User: I have a nanobody against a bacterial YcfA-like protein. How does the starting design sit?

Target: MWYYNFVTKRQKRLEKVRNNPKNVRFEELDQLLLEFGFKRRQPRSGSSHFIYIRGQLRLTIPMNRPHLREVYVKSVVKLLDEIENE

Starting nanobody: QVQLVESGGGLAKPGGSLRLSCVATGTINGTYYSGWYRQAPGKDRELVAEIEPGPEIEYADSVKGRFTISRDDAKNAVYLQMSDLKSEDTAVYYCNIDLPLRGVPFAIFLSYWGQGTRVTVSS

The predicted pose of the binder on its target:
């Protein structure tokens, strides 16, 4: 039950982000990346971006409010789709 | 394909200095991150210093004012000047370069690491 519920929640979150990439808040993408096994590295003081590490992969995501820039969201979704299918 | 070769580690006394060097083999084009990390026995690897593409530099709080990172693009080299060394600086130091992942144009990099160079600071 717990494992099934975790996978279902992650899949639903990815689908939500995929279907509406213009309206993704930082907190939504952050949660999704953590669920895919990325570790967030704390940015330096005054930095406007966050770093995520998973194996040899490094993501650098610029903070933007109220929503993240669509181009970064789409790139991350494409990467996460490749990870999920393999 | 990039290979990183570190040098300059060794034994130092408290208050001493060492200069670490890292030379990358292969072609490095475009935007990349370069830096130094360290790992003490029984601890996780931690960032020491990093140069970002927009040439901002980040230092761990524990080394600010004592360590200086620099980069020589003509030599494909990254340096860490270590001054006022303390026993807590004892660790294996790793050079790192993050290169853009081909085919994914934004925000995604592959990390390359050297084998590490040991720095021991003891009286």
């Amino acid at each position: 039950m717990w494992y099934y519920n975790f996978v279902t929640k992650r899949q639903k979150r990815l689908e939500k982000v995929r279907n509406n990439p213009k309206n993704v808040r930082f907190e939504e993408l952050d949660q999704l990346l953590l669920e895919f096994g990325f570790k967030r590295r704390q940015p330096r003081s005054g930095s406007s971006h966050f770093i995520y590490i998973r194996g040899q992969l490094r993501l650098t995501i610029p903070m933007n409010r109220p929503h993240l820039r669509e181009v970064y969201v789409k790139s991350v979704v494409k990467l996460l789709d490749e990870i999920e299918n393999e | 394909q990039v290979q990183l070769v570190e040098s300059g580690g060794g034994l130092a006394k408290p208050g001493g200095s060492l200069r670490l060097s890292c030379v990358a083999t292969g072609t490095i084009n475009g935007t990349y991150y370069s830096g130094w990390y360290r790992q003490a026995p029984g601890k996780d690897r931690e960032l020491v210093a990093e140069i970002e593409p927009g040439p901002e530099i980040e230092y761990a709080d524990s080394v600010k004012g004592r360590f200086t990172i620099s980069r020589d693009d003509a030599k494909n080299a990254v340096y860490l000047q270590m001054s006022d060394l303390k026993s807590e600086d004892t660790a294996v130091y790793y050079c790192n370069i993050d290169l853009p992942l081909r085919g994914v144009p934004f925000a995604i990099f592959l990390s390359y690491w050297g084998q590490g160079t040991r720095v021991t600071v003891s009286s």

Reply: Numbering each chain sequentially, the nanobody's CDR3 runs along a target strand, with A107, F109 and S111 pairing backbone to backbone with target T60, R58 and Q56. Binder F106 and I108 reach toward a helix carrying target Y72 and L79. Acidic residues in CDR2 and CDR3 form salt bridges with target R41, R44 and R58.

The structures and outcomes here are all computed, so each verdict reflects a model's assessment of the interface and no assay. Every design is compared with the incumbent, the best one so far.

User: What does S111P do? This CDR3 serine hydrogen-bonds through its backbone to target Q56.

Reply: The design is less likely to bind, by the model, and has no reliable pose. Proline lacks an amide hydrogen and restricts the backbone, which probably disrupts the strand pairing. The starting design remains the incumbent.

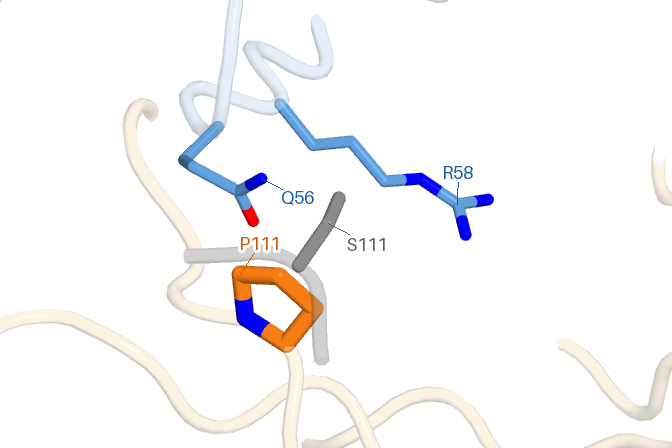
S111P near target Q56 and R58, with the old side chain gray, the new one orange and target residues blue. Only one of the repeated predictions is pictured each time, with dashes for its possible hydrogen bonds; a bond that most other predictions lack is treated as absent in the text.

User: And I108T? The isoleucine, also in CDR3, rests against target L59 and L79.

Reply: Predicted binding becomes less likely, so the edit is dropped. The model cannot place this binder with confidence. Threonine is smaller and polar, and presumably covers the two leucines poorly.

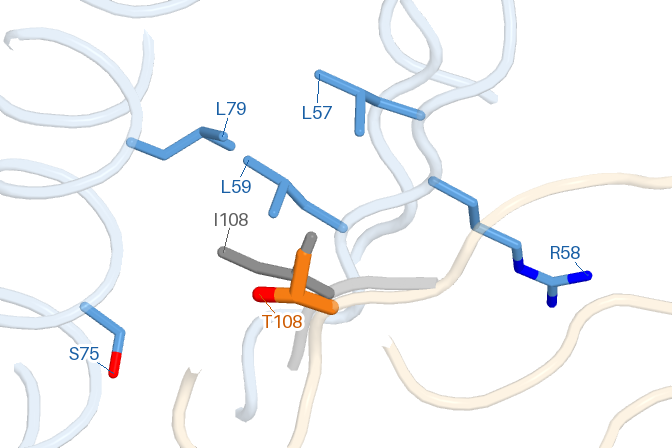
I108T with target L57, R58, L59, S75 and L79.

User: In CDR1, Y33 lies against target R58 and T60. What about Y33D?

Reply: The model rates it less likely to bind, and the incumbent stands. No dependable pose emerges. An acid near an arginine can look attractive, but aspartate is short and probably cannot replace the ring's broad contact.

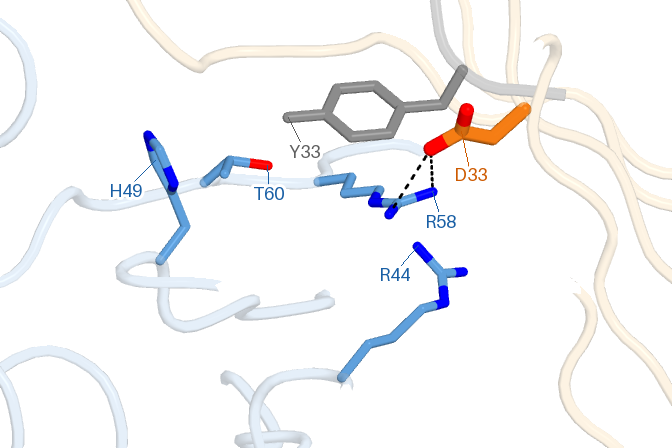
Y33D beside target R44, H49, R58 and T60.

User: V104 in CDR3 only grazes target S75. How does V104F fare?

Reply: It is far more likely to bind, by the model, and becomes the incumbent. F104 packs against K78, L79 and E82 on the target helix, while the backbones of binder G103 and F106 gain hydrogen bonds to target K78 and S75. The ring seems to cover the leucine and the carbon stems of its charged neighbours, settling the loop against the helix.

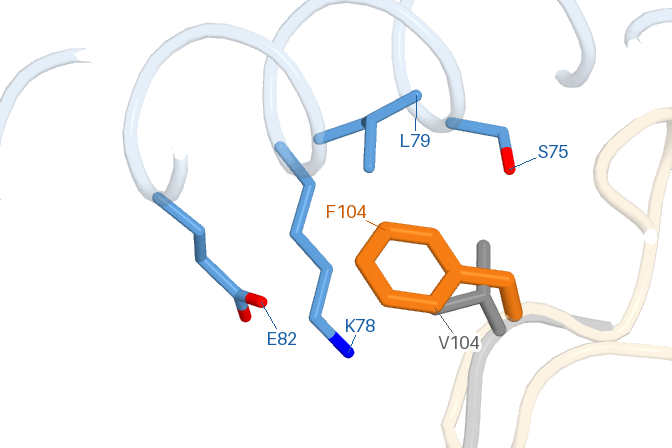
V104F with target S75, K78, L79 and E82.

User: Suppose that ring on target K78, L79 and E82 becomes lysine, F104K?

Reply: The predicted chance of binding falls sharply, so F104 stays. K104 forms a salt bridge with target E82, and binder P105 meets target S75, but the ring's packing and both recently gained backbone hydrogen bonds disappear. The charge pair apparently cannot replace nonpolar coverage.

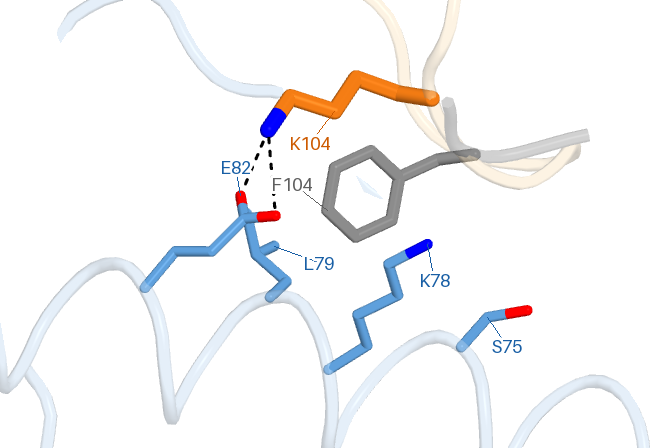
F104K among target S75, K78, L79 and E82.

User: F106 in CDR3 touches target V71 and Y72, and its backbone bonds to S75. What happens with F106A?

Reply: Binding is about as likely as before in the model, and the incumbent is unchanged. Alanine keeps the Y72 contact and the S75 bond. Binder P105 moves onto target V71 and S75, while F104 loses target E82. The ring at 106 looks dispensable, perhaps because the proline partly fills in.

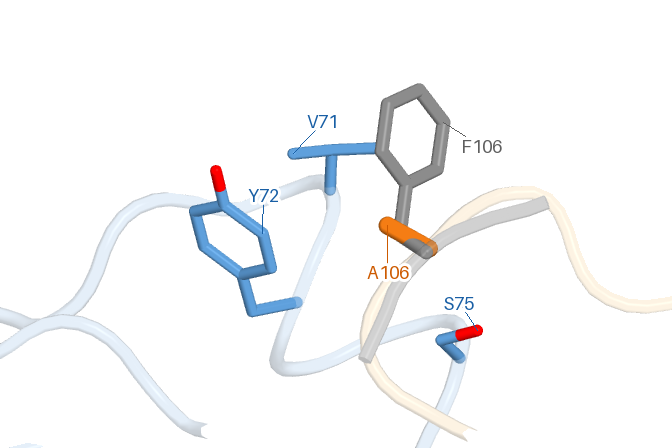
F106A near target V71, Y72 and S75.

User: Next door, A107 pairs its backbone with target T60. What of A107G?

Reply: This design is more likely to bind, by the model, and takes over as incumbent, carrying F104 with it. The T60 pairing persists, and binder L110 loses its contact with target L57. The contacts do not explain the gain, though glycine may let the loop fit the strand more comfortably.

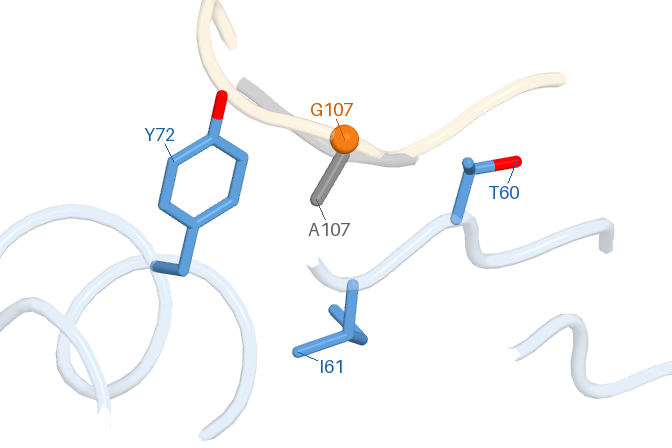
A107G alongside target T60, I61 and Y72.

User: I108 now contacts target L59, S75 and L79. How about I108F?

Reply: The prediction is essentially level, so I108 is retained. Phenylalanine keeps those partners and adds target Y72 and V76. The loop rearranges, though: binder F104 and P105 gain target S75, F104 loses E82, and F106 trades its packing on V71 and Y72 for a backbone bond to Y72. Taken with the threonine result, this suggests that the site needs a hydrophobic group but gains little from extra bulk.

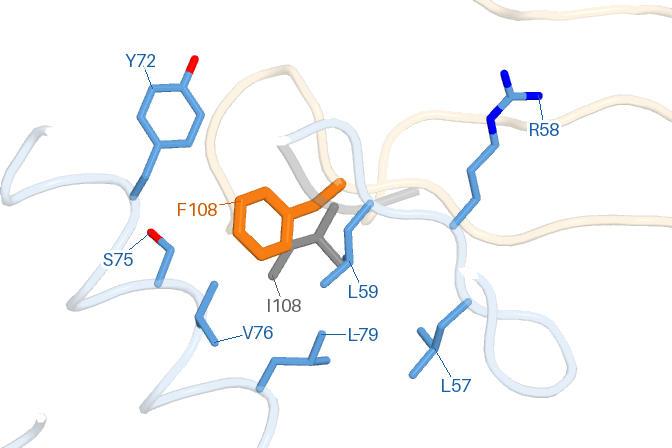
I108F with target L59, Y72, S75, V76 and L79.

User: Back at F104, which covers target K78, L79 and E82, what does F104Q give?

Reply: A design much less likely to bind, according to the model, and it is set aside. Glutamine hydrogen-bonds to target E82 but loses the ring's packing. No other contact changes, which points to that packing as the important contribution.

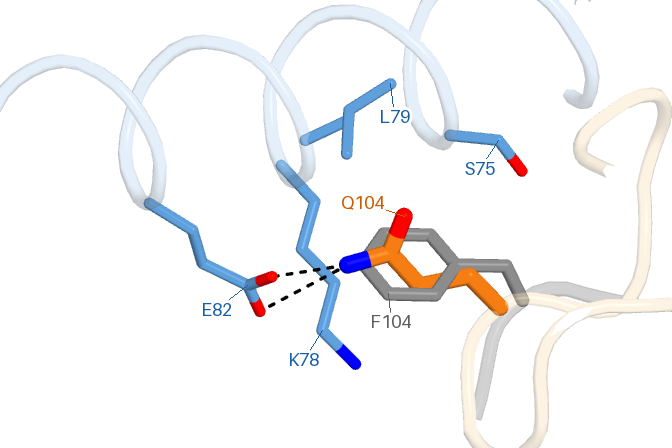
F104Q beside target S75, K78, L79 and E82.

User: G107 has only its backbone pairing with target T60. What does G107L do?

Reply: The model makes binding less likely, and glycine stays. Leucine preserves the pairing and reaches target I61 and Y72, but binder F106 loses its contacts with target V71, Y72 and S75. The larger side chain probably displaces its neighbour, consistent with glycine also doing better than alanine.

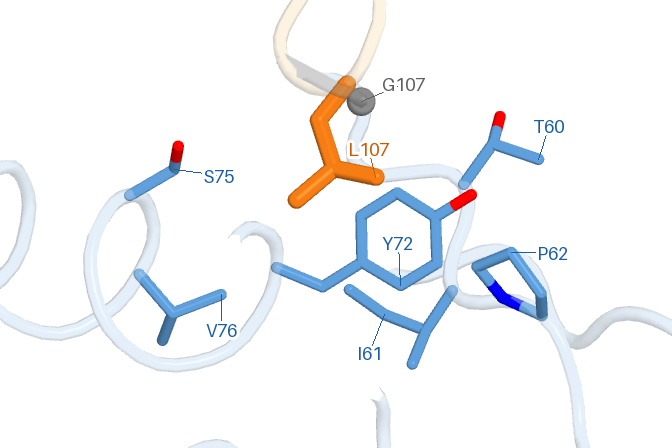
G107L with target T60, I61, Y72 and S75.

User: In the incumbent, Y59 of CDR2 makes a backbone hydrogen bond to target R44. What about Y59S?

Reply: The predicted likelihood of binding hardly moves, and the edit is not kept. Serine has no persistent contact with the target, so that bond appears to contribute little.

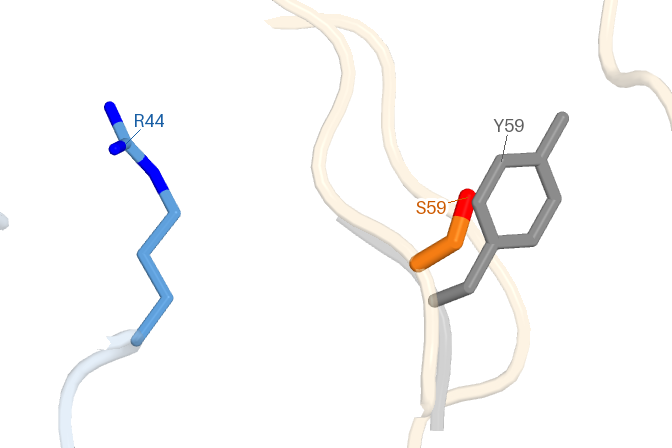
Y59S near target R44.

User: And Y59I, replacing the same tyrosine whose backbone bonds to target R44?

Reply: It is neither more nor less likely to bind, by the model, so Y59 remains. Isoleucine also makes no lasting target contact. With a small polar residue and a branched hydrophobic one both tolerated, this position seems peripheral.

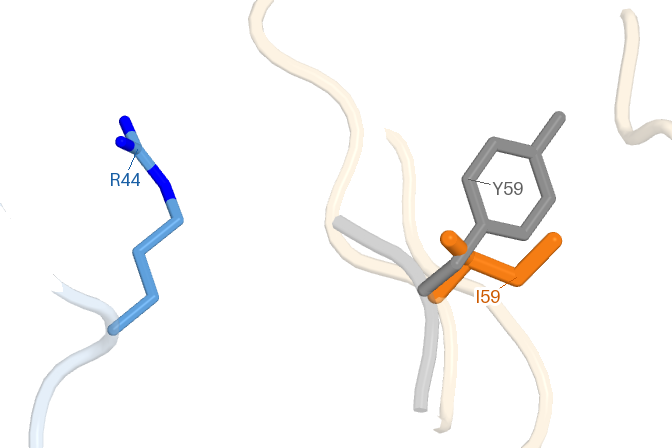
Y59I near target R44.

User: What if F104, lying on target K78, L79 and E82, gets an acid through F104E?

Reply: Binding becomes far less likely in the prediction, and the incumbent holds. The loop shifts, leaving E104 just brushing target Y72. Binder F106 leaves target V71 and S75 for H49, T60 and P62, and G103 loses its bond to K78. Repulsion from target E82 may contribute, but lysine and glutamine also fare badly, so the missing hydrophobic ring is the likely common cause.

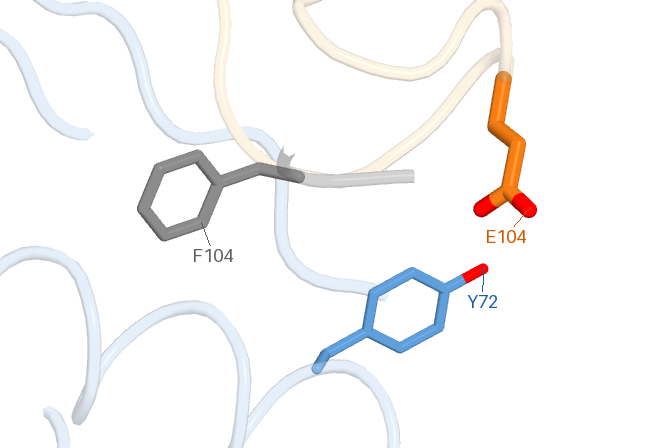
F104E near target Y72, with the old binder laid onto the new pose.

User: Binder E58 in CDR2 rests against target R44. How does E58D compare?

Reply: The model sees about the same chance of binding, and E58 is kept. Aspartate holds the contact and adds a salt bridge with R44. That arginine sits in a loop, where an ion pair may be too exposed to add much.

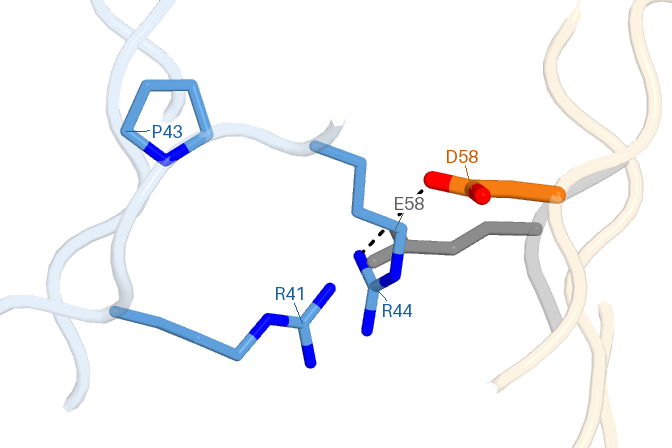
E58D with target R41, P43 and R44.

User: S111 currently touches target Q56 as well as bonding to it through the backbone. What about S111I?

Reply: By the model, it is more likely to bind, making it the new incumbent with F104 and G107 retained. Isoleucine keeps the backbone bonds and packs against target I53, Q56, L57 and R58. Elsewhere, framework Y37 and L47 gain contacts with target I53 and R41, and binder E56 forms a salt bridge with target R44. Isoleucine suits a strand and, unlike proline, keeps its amide hydrogen, so it probably adds nonpolar contact without disturbing the pairing.

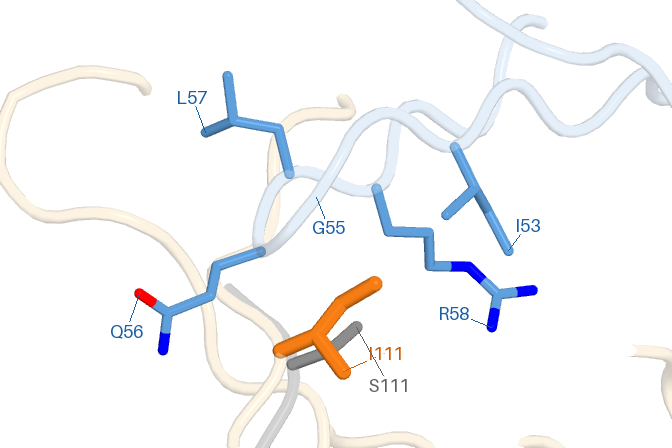
S111I with target I53, Q56, L57 and R58.

User: With I111 against target I53, Q56, L57 and R58, what would I111E do?

Reply: It makes binding much less likely in the model, so isoleucine stays. Glutamate keeps the Q56 backbone bonds and the R58 contact, and forms a salt bridge with target R41, while binder E58 gains one with R44. However, the packing on target I53 and L57 goes, and framework Y37 and L47 lose their contacts with R41, as does Y37 with I53. The charge seems to break up a well-packed cluster.

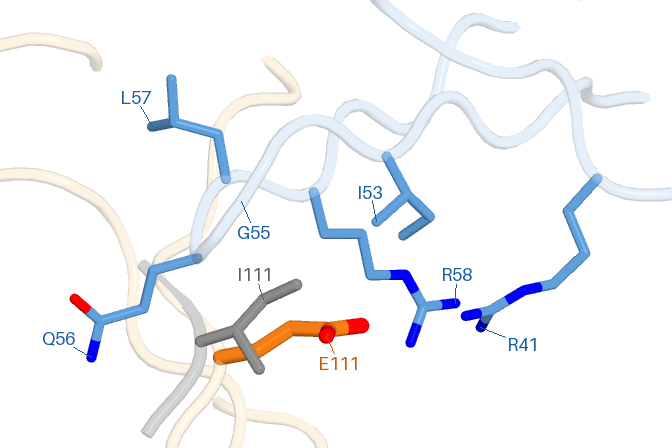
I111E among target R41, I53, Q56, L57 and R58.

User: D98 in CDR3 packs against target R58 and forms a salt bridge with it. What about D98E?

Reply: The modelled likelihood of binding drops steeply, and D98 is retained. Glutamate still makes both contacts, and binder E58 picks up target R44. But framework Y37 and L47 lose their packing on target I53 and R41, and binder E56 loses its bridge to R44. The extra methylene may push the partners out of alignment, although the local contacts do not explain so large a drop.

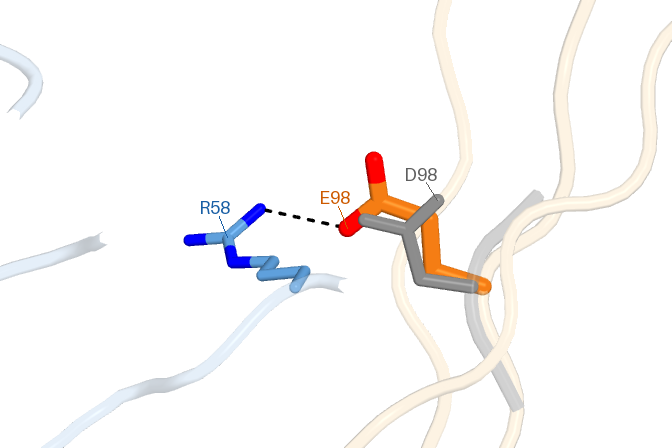
D98E beside target R58.

User: F106 sits on target V71 and Y72, with its backbone bonded to S75. How does F106Y do?

Reply: It is about equally likely to bind, by the model, leaving the incumbent in place. Tyrosine preserves all those contacts, while binder E58 shifts from target P43 to R44. As with alanine, the side chain here seems to matter little.

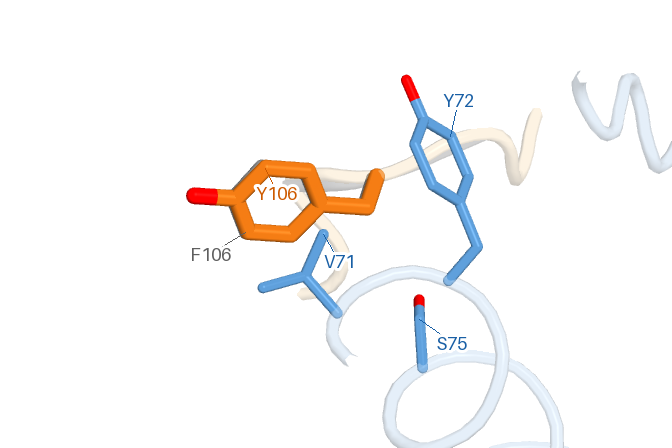
F106Y with target V71, Y72 and S75.

User: L101 in CDR3 makes only glancing contact with target L57 and L79. What does L101W do?

Reply: Predicted binding is much the same, so the edit is not carried forward. Tryptophan packs against both leucines and binder E58 meets target R44, but binder E56 loses its salt bridge to R44. The added packing may be offset by that loss, or may simply count for little.

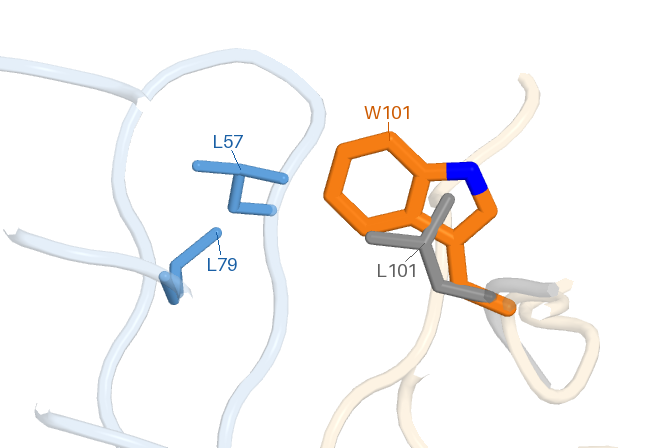
L101W near target L57 and L79.

User: Which design comes out best?

Reply: The one combining V104F, A107G and S111I. By the model, it is far more likely to bind than the starting design, and its predicted interface is confident.

Final nanobody: QVQLVESGGGLAKPGGSLRLSCVATGTINGTYYSGWYRQAPGKDRELVAEIEPGPEIEYADSVKGRFTISRDDAKNAVYLQMSDLKSEDTAVYYCNIDLPLRGFPFGIFLIYWGQGTRVTVSS

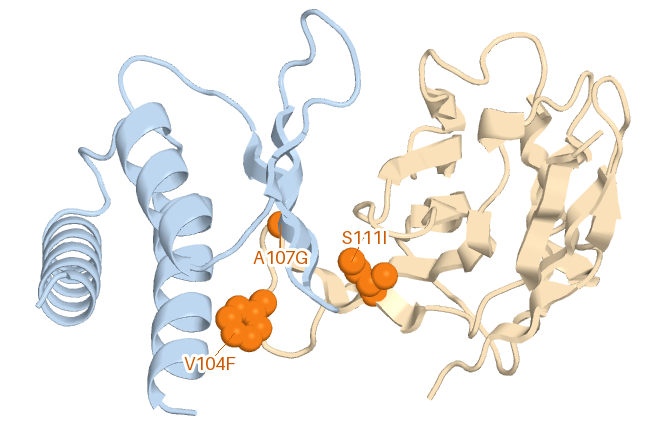
The whole final complex, with the target pale blue, the binder pale orange and side chains that differ from the start as orange spheres.

User: So what does this target want from a binder?

Reply: The predictions favor a CDR3 that pairs with the target strand at Q56, R58 and T60 through binder positions 111, 109 and 107, with hydrophobic side chains anchoring it. Position 104 does best with phenylalanine against target K78, L79 and E82. Position 108 suits isoleucine or phenylalanine over target L59 and L79, and 111 suits isoleucine beside target I53 and L57. At 107, glycine is preferred.

Around target R58, the model favors keeping binder Y33 and the short acid D98. Binder E50, E56 and E58 pair with the target's arginines, though of these only position 58 is varied. Binder positions 59, 101 and 106 tolerate the substitutions tried without predicted benefit.

The predictions argue against proline at 111, bulk at 107, aspartate at 33 and a longer acid at 98. They also disfavor polar or charged replacements for the hydrophobic residues at 104, 108 and 111, even where these gain a hydrogen bond or salt bridge.